# Shaping a minibinder to a Curtobacterium PH domain-containing protein

The binder covers a patch of strands and loops on a PH domain-containing protein from Curtobacterium, where exposed hydrophobic side chains lie among charged ones. All structures and binding effects described here come from computation, not experiment.

Target sequence: MGDHSTPLLKKVATYLADHENSGAADIIPGYAPPTSSRPSRRIEVGGRLTLTPEVIWFHAHPLNFARSDFGIPVEEIARLDDVSSGLRKKVRITLRSGIEPTFLMWGIPRFIEAVERARSAL

Starting 74-residue minibinder: VTLDAVLAFVFGDPDADGVLTFEPEPSPDGSYTIYRAFAESTDGRELTLRLYIENDPDDGDDEFTLLRLEILNQ

Modelled complex:
């Protein structure tokens, strides 16, 4: 088998890391907490989301120093919300734990539809 | 235009993808806003773009009038 996991959807996305997301490392494998200790603008980690039938993988671009690769198990997703403001397109993924990893991306309705389809197939 | 259409033109790739990131730079007269976009073609080419987008409160959520496009780096 040449494929371990067939991607259902790939999206260029920016992960919005801040102090309120620091707890995500407990349930999202590979997540590294932000290293900044000062209040600052939200840390934006550019990368790519890959939806597989079981996991949404985030792969940070190589120039990101935080090494913020992680996975969101699809079964842990409680809801997805489109929280866009104008052209700042933003999706919030609320996990059953209450943690809310949030991403900038274009084409959020298609992404939500794909994730919901994957959830219902579990 | 939509971001999808802009990226398809820039890359010559109808499946190119990207996201508007937030670094708005307002114009002096308030007629447009400058956005940065990170974008990628299906073969892995990556670009950072600057889009000069006309401010229009009546535009739809996904459509905008693109006044100027700059390619910043590779």
């Amino acid at each position: 088998m040449g494929d371990h996991s067939t991607p259902l959807l790939k999206k260029v996305a920016t992960y919005l890391a801040d102090h309120e997301n620091s707890g995500a490392a407990d349930i999202i494998p590979g997540y590294a907490p932000p290293t900044s200790s000062r209040p600052s603008r939200r840390i934006e980690v550019g990368g790519r989301l890959t939806l597989t039938p079981e996991v949404i993988w985030f792969h940070a671009h190589p120039l990101n120093f935080a090494r913020s690769d992680f996975g969101i198990p699809v079964e842990e997703i409680a809801r997805l919300d489109d929280v866009s403001s104008g052209l700042r397109k933003k999706v919030r993924i609320t996990l059953r734990s209450g943690i809310e990893p949030t991403f900038l991306m274009w084409g959020i309705p298609r992404f939500i539809e794909a994730v919901e389809r994957a959830r219902s197939a579990l | 235009v939509t971001l999808d259409a802009v990226l398809a033109f820039v890359f010559g790739d109808p499946d190119a993808d990207g996201v508007l990131t937030f670094e708005p730079e307002p114009s002096p007269d308030g007629s447009y806003t400058i956005y940065r976009a990170f974008a990628e073609s299906t073969d892995g080419r990556e670009l950072t773009l600057r889009l000069y987008i006309e401010n229009d409160p009546d535009d739809g959520d996904d459509e905008f009038t693109l006044l100027r496009l700059e390619i910043l780096n590779q």

The binder's first strand runs past target Lys11, Val12, Leu104 and Met105, while its hydrophobic residues gather around target Leu87 and Trp106. Below, residues belong to the binder unless marked as the target's. Each mutant is built on and compared with the current lead, initially the starting design.

## The first strand and the helix

Gly18Met is computed to be unfavorable. Like glycine, methionine only grazes target Val12 and Trp106. Phe22 gains contact with target Glu44, but Leu20 and Phe64 lose target Trp106, suggesting that a side chain here disturbs nearby packing.

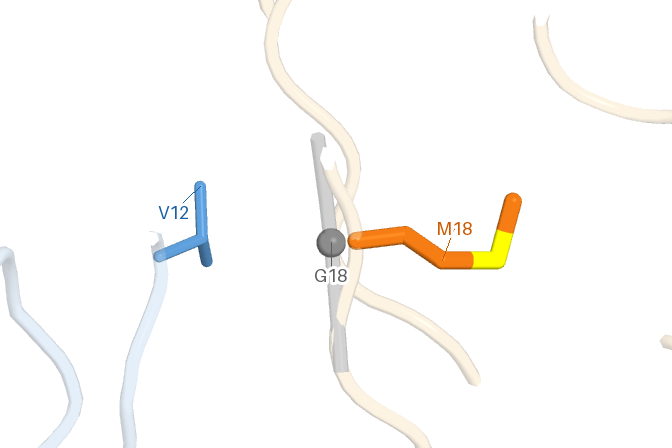
Gly18Met near target Val12, with the old side chain gray, the new one orange and target residues blue. Dashes in these pictures mark polar contacts in a single prediction; the description keeps to bonds found in a majority of the models.

For Leu20Lys/Asp61Gln, the computed effect is strongly unfavorable, and the binder cannot be placed reliably. Leu20 lies against target Leu87 and Trp106 in the lead, and the backbone of Asp61 hydrogen-bonds to target Lys89. A charge in that hydrophobic patch is a plausible cause, though the mutations are not separated.

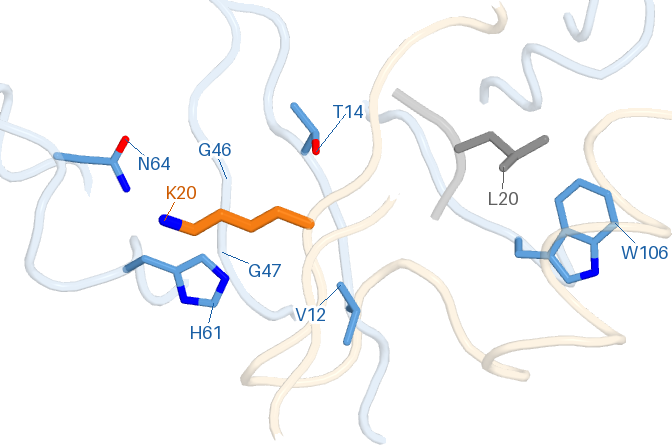
Leu20Lys overlaid on the earlier pose, with target Val12, His61 and Trp106 among the residues drawn.

Leu3Gly/Ile53Val is also computed to be highly unfavorable, with no dependable pose. Helix residue Leu3 normally meets target Trp106, and third-strand Ile53 meets target Leu87. Shrinking both probably removes too much nonpolar surface.

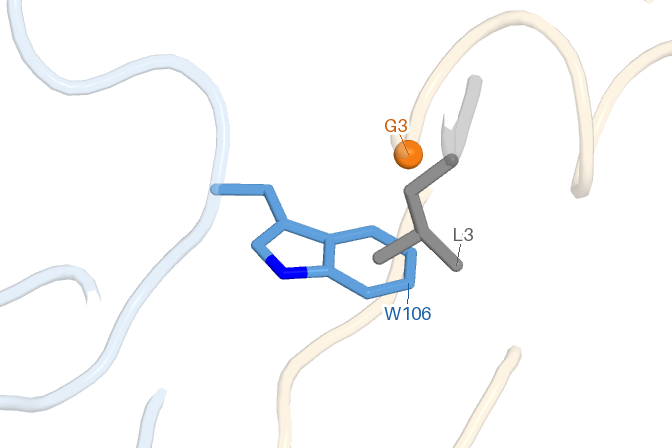
Leu3Gly beside target Trp106.

Gly18Ser/Asp62Asn comes out as unfavorable in the calculation. Serine adds no real contact. Loop residue 62 stays against target Trp106, but its salt bridge to target Lys89 becomes a hydrogen bond, and Phe64 loses the tryptophan. The missing charge may matter, as may the missing glycine.

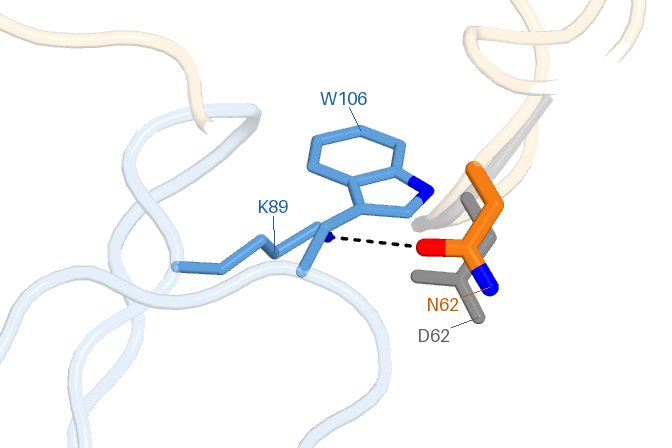
Asp62Asn with target Lys89 and Trp106.

A large unfavorable effect is computed for Gly18Phe/Glu40Gln, whose binding position is uncertain. It puts a ring where glycine was and neutralizes the second-strand partner of target Arg48 in a salt bridge. Either could contribute.

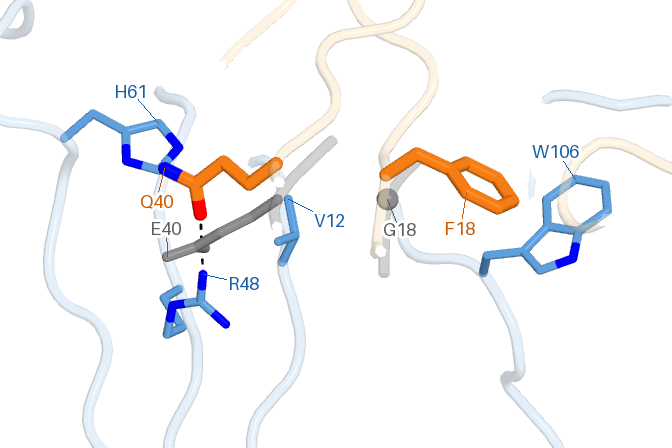
Gly18Phe/Glu40Gln with target Val12, Arg48, His61 and Trp106.

Leu3Ile is computed to be unfavorable. Isoleucine still reaches target Trp106, while Phe64 no longer does. Branching close to the backbone may suit this helix position less well than leucine's shape.

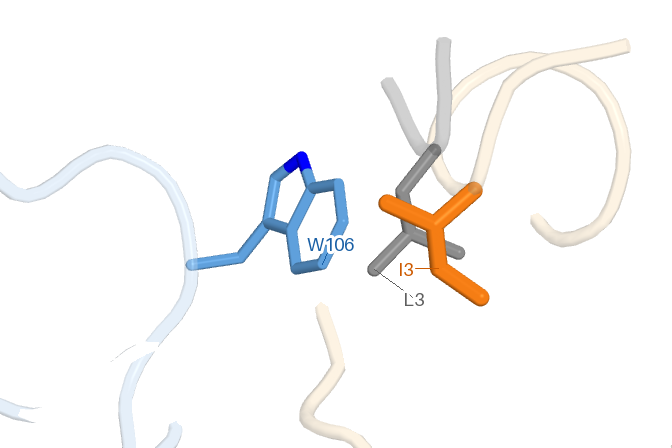
Leu3Ile against target Trp106.

## Charged contacts and neighboring loops

Asp17Glu/Asp62Trp is computed to be very unfavorable, and no trustworthy pose emerges. In the lead, first-strand Asp17 forms a salt bridge with target Lys11 and a hydrogen bond to the backbone of target Val12. A longer acid may overshoot that arrangement, while tryptophan at 62 cannot pair with the charge of target Lys89.

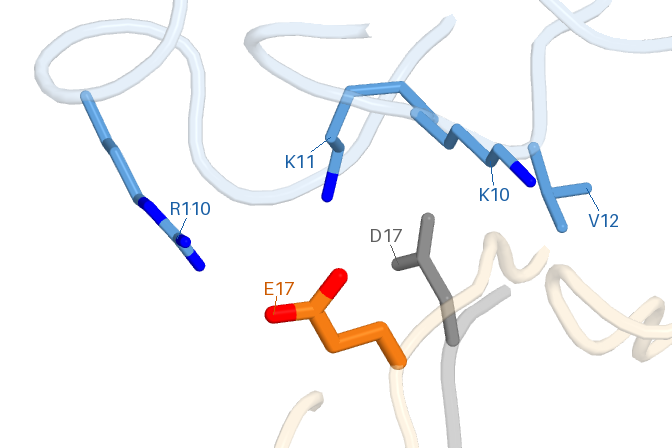
Asp17Glu overlaid on the earlier pose, with target Lys10, Lys11, Val12 and Arg110.

Pro57Ala/Asp61Gly is computed to be favorable and becomes the current lead. Loop position 57 has no lasting target contact before or after, and Gly61 keeps the backbone hydrogen bond to target Lys89, which needs no side chain. The loop may settle more easily, but the contacts do not explain the gain. Phe64 loses target Trp106 here too, so that loss need not be costly.

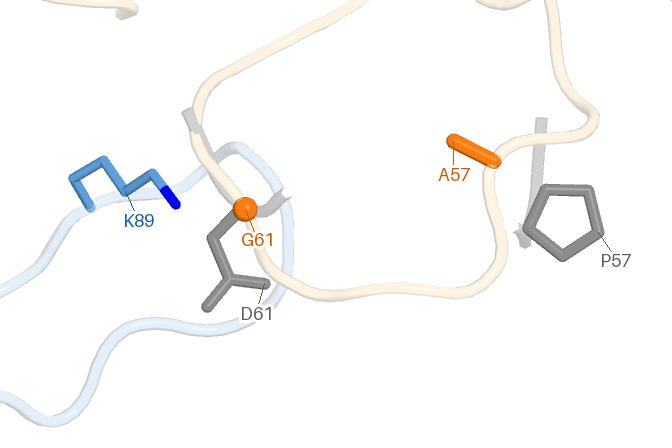
Pro57Ala/Asp61Gly, with target Lys89.

Glu40Met is computed to be neutral and is not kept. Methionine still lies along target Arg48 but gives up the salt bridge, while Glu46 gains a hydrogen bond to target His61. The charge appears dispensable, or its loss is compensated.

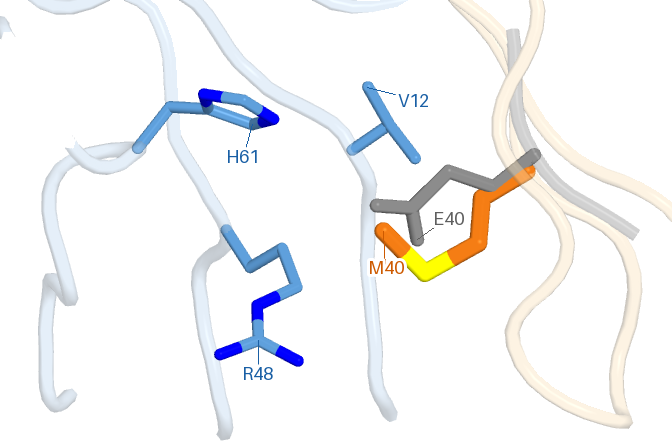
Glu40Met with target Val12, Arg48 and His61.

The calculation finds Leu3Met/Phe38Pro strongly unfavorable and yields no reliable complex. Leu3 contacts target Trp106 in the lead, and Phe38 contacts target His61. Proline lacks a backbone NH and could disrupt the second strand, although methionine may share the blame.

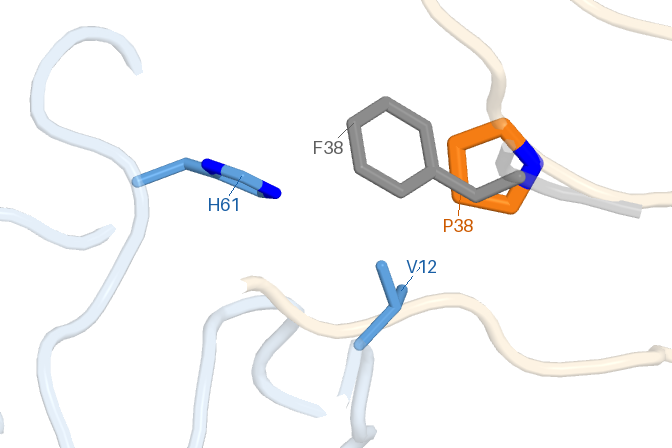
Phe38Pro overlaid on the earlier pose, with target Val12 and His61.

## Around target Leu87 and Arg88

Leu20Phe/Phe22Glu is computed to be favorable and takes over as the current lead. Phe20 retains target Leu87 and Trp106, offering them a broader surface. Loop residue 22, which only brushed target Glu44 and Arg88, now hydrogen-bonds to both through its backbone, and Asp4 gains a hydrogen bond to target Trp106. Neither mutation can be credited alone.

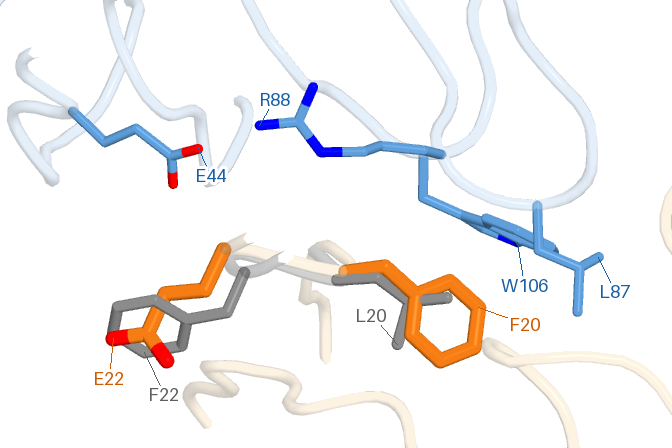
Leu20Phe/Phe22Glu with target Glu44, Leu87, Arg88 and Trp106.

For Phe20Ile/Phe64Leu, the computed result is markedly unfavorable. Both residues still contact target Leu87, and Ile20 keeps target Trp106 and adds target Arg88, but Asp4 loses its hydrogen bond. The smaller aliphatic side chains may fill the space less well than the rings.

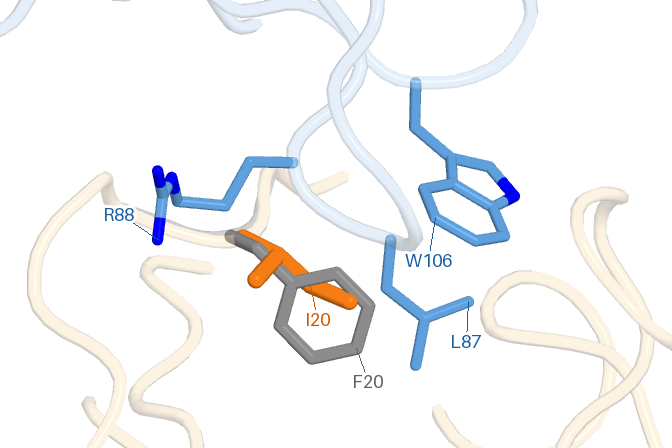
Phe20Ile with target Leu87, Arg88 and Trp106.

Pro24Ala/Phe64Val is likewise computed to be highly unfavorable. Loop position 24 remains marginal to target Arg88 and Val64 still meets target Leu87, but Gly61 loses its bond to target Lys89. Together with the previous mutant, this suggests that Phe64's bulk supports its loop, though neither isolates it.

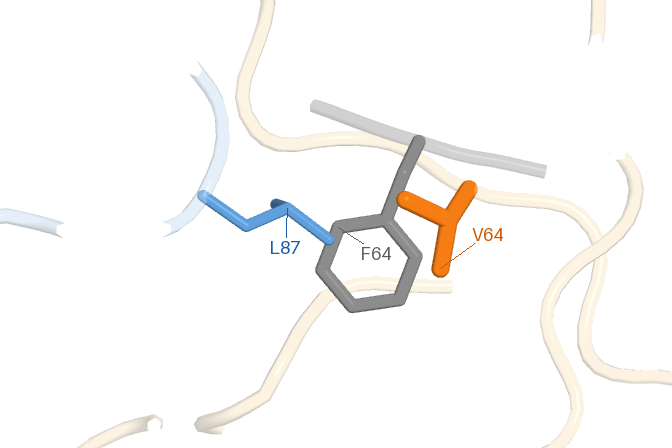
Phe64Val beside target Leu87.

## The interface edge and beyond

Phe38Glu is computed to be favorable, making it the current lead. The ring rested against target Val12 and His61, whereas glutamate only skims the valine. Contacts do not explain this gain; an acid may simply suit a strand position near a surface rich in lysine and arginine.

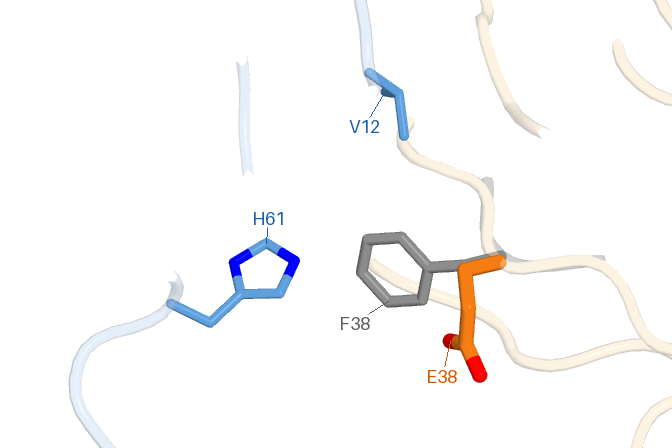
Phe38Glu with target Val12 and His61.

A strongly unfavorable outcome is computed for Thr21Pro. Threonine lightly touches target Thr14, Glu44, Arg88 and Leu104. Proline gains a backbone hydrogen bond to target Arg88, and Val19 picks up target Val12, but Glu22 loses its bond to target Glu44. The rigid ring probably constrains the backbone just past the first strand.

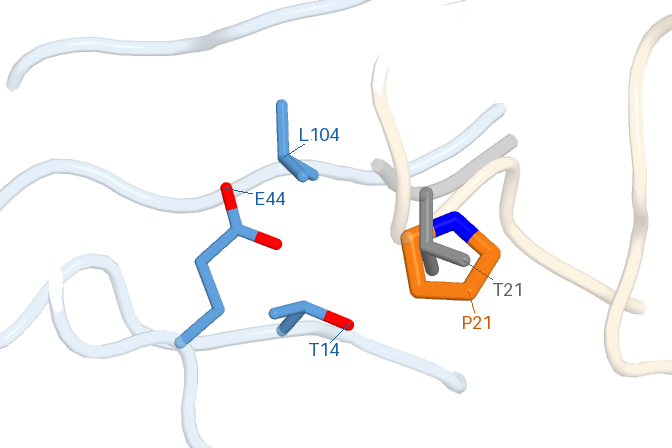
Thr21Pro with target Thr14, Glu44 and Leu104.

Gly12Asp/Asn55Asp makes essentially no computed difference, and the lead stands. Neither loop position holds a target contact before or after, consistent with the added charges being tolerated.

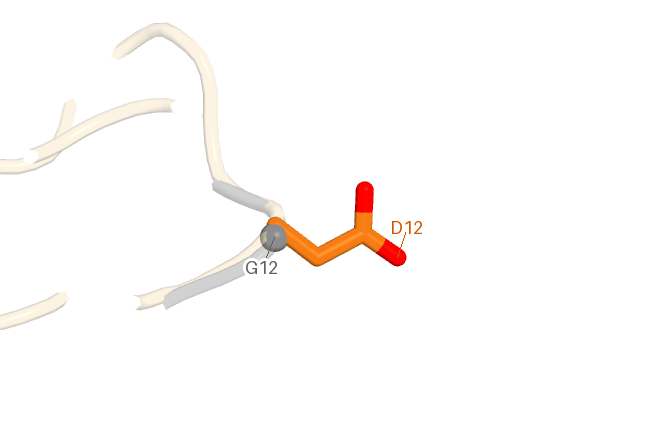
The binder's Gly12Asp, with no target residue near enough to draw.

Ala5Glu is computed to be very unfavorable. Neither residue at this helix position engages the target. Although Asp17 gains packing with target Lys11, Asp4 loses packing with target Trp106, Glu22 its bond to target Arg88, and Phe64 its contact with target Leu87. The effect seems indirect, perhaps through the seating of the helix.

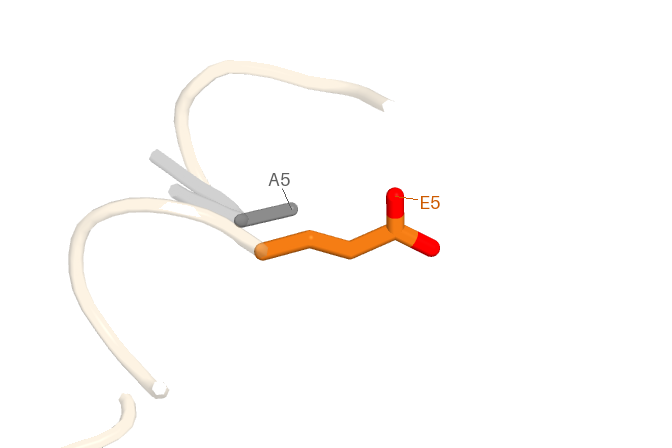
Ala5Glu, with no target residue close enough to show.

Gly18Ala carries a large unfavorable computed effect. Alanine remains at the fringe of target Val12 and Trp106, but Asp4 loses both its hydrogen bond and its packing with the tryptophan. Since even a methyl group is costly, this position may need glycine's backbone freedom or its lack of bulk.

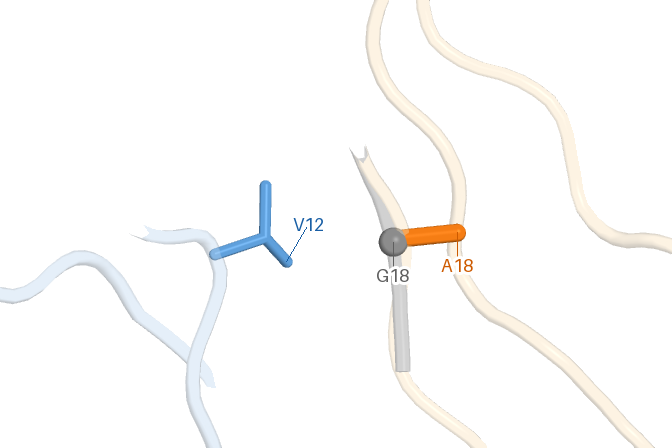
Gly18Ala near target Val12.

Thr48Ile/Glu63Arg is computed to be strongly unfavorable. Neither the third-strand position nor the loop position contacts the target steadily, yet the binder shifts, separating Glu22 from target Glu44 and Glu40 from target Val12. Reversing a charge near a basic surface could be responsible, but the cause is unresolved.

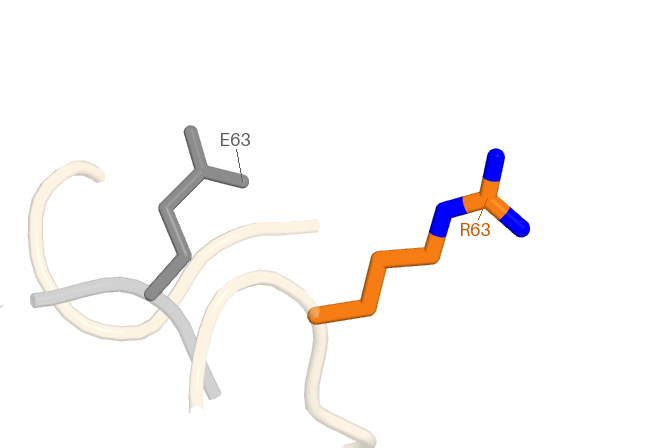
Glu63Arg, with the old binder overlaid on the new pose and no target residue within drawing range.

## The resulting interface

The best design carries Leu20Phe/Phe22Glu/Phe38Glu/Pro57Ala/Asp61Gly. It is computed to be far more favorable than the start, with a confidently modelled interface.

Final sequence: VTLDAVLAFVFGDPDADGVFTEEPEPSPDGSYTIYRAEAESTDGRELTLRLYIENDADDGGDEFTLLRLEILNQ

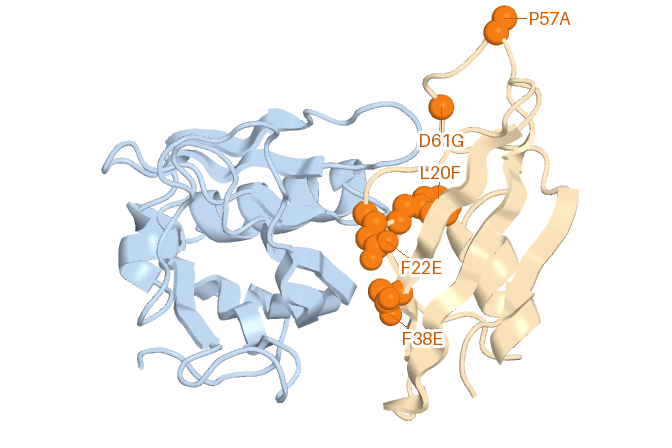
The final complex, with the target pale blue, the binder pale orange and side chains that differ from the start as orange spheres.

The predictions favor a hydrophobic cluster around target Leu87 and Trp106. Phe20 spans both, Tyr35, Ile53 and Phe64 meet the leucine, and Leu3 meets the tryptophan, which also hydrogen-bonds to Asp4. Val19 covers target Leu104 and Met105. Leucine is preferred to isoleucine at 3, and rings appear best at 20 and 64, though that evidence comes from paired mutations.

Around this cluster, the modelled interface pairs acids with the target's bases: Asp17 with target Lys11, Glu23 with target Arg42 and Arg88, and Asp62 with target Lys89. Glu40 pairs with target Arg48, but methionine serves about equally, and at 38 glutamate is favored over phenylalanine. Glu22 and Gly61 contribute through their backbones.

The predictions argue against any replacement tried for Gly18, proline at 21 and glutamate at 5. Less directly, they discourage shrinking or charging the hydrophobic cluster, placing proline in the second strand and putting a positive charge at 63.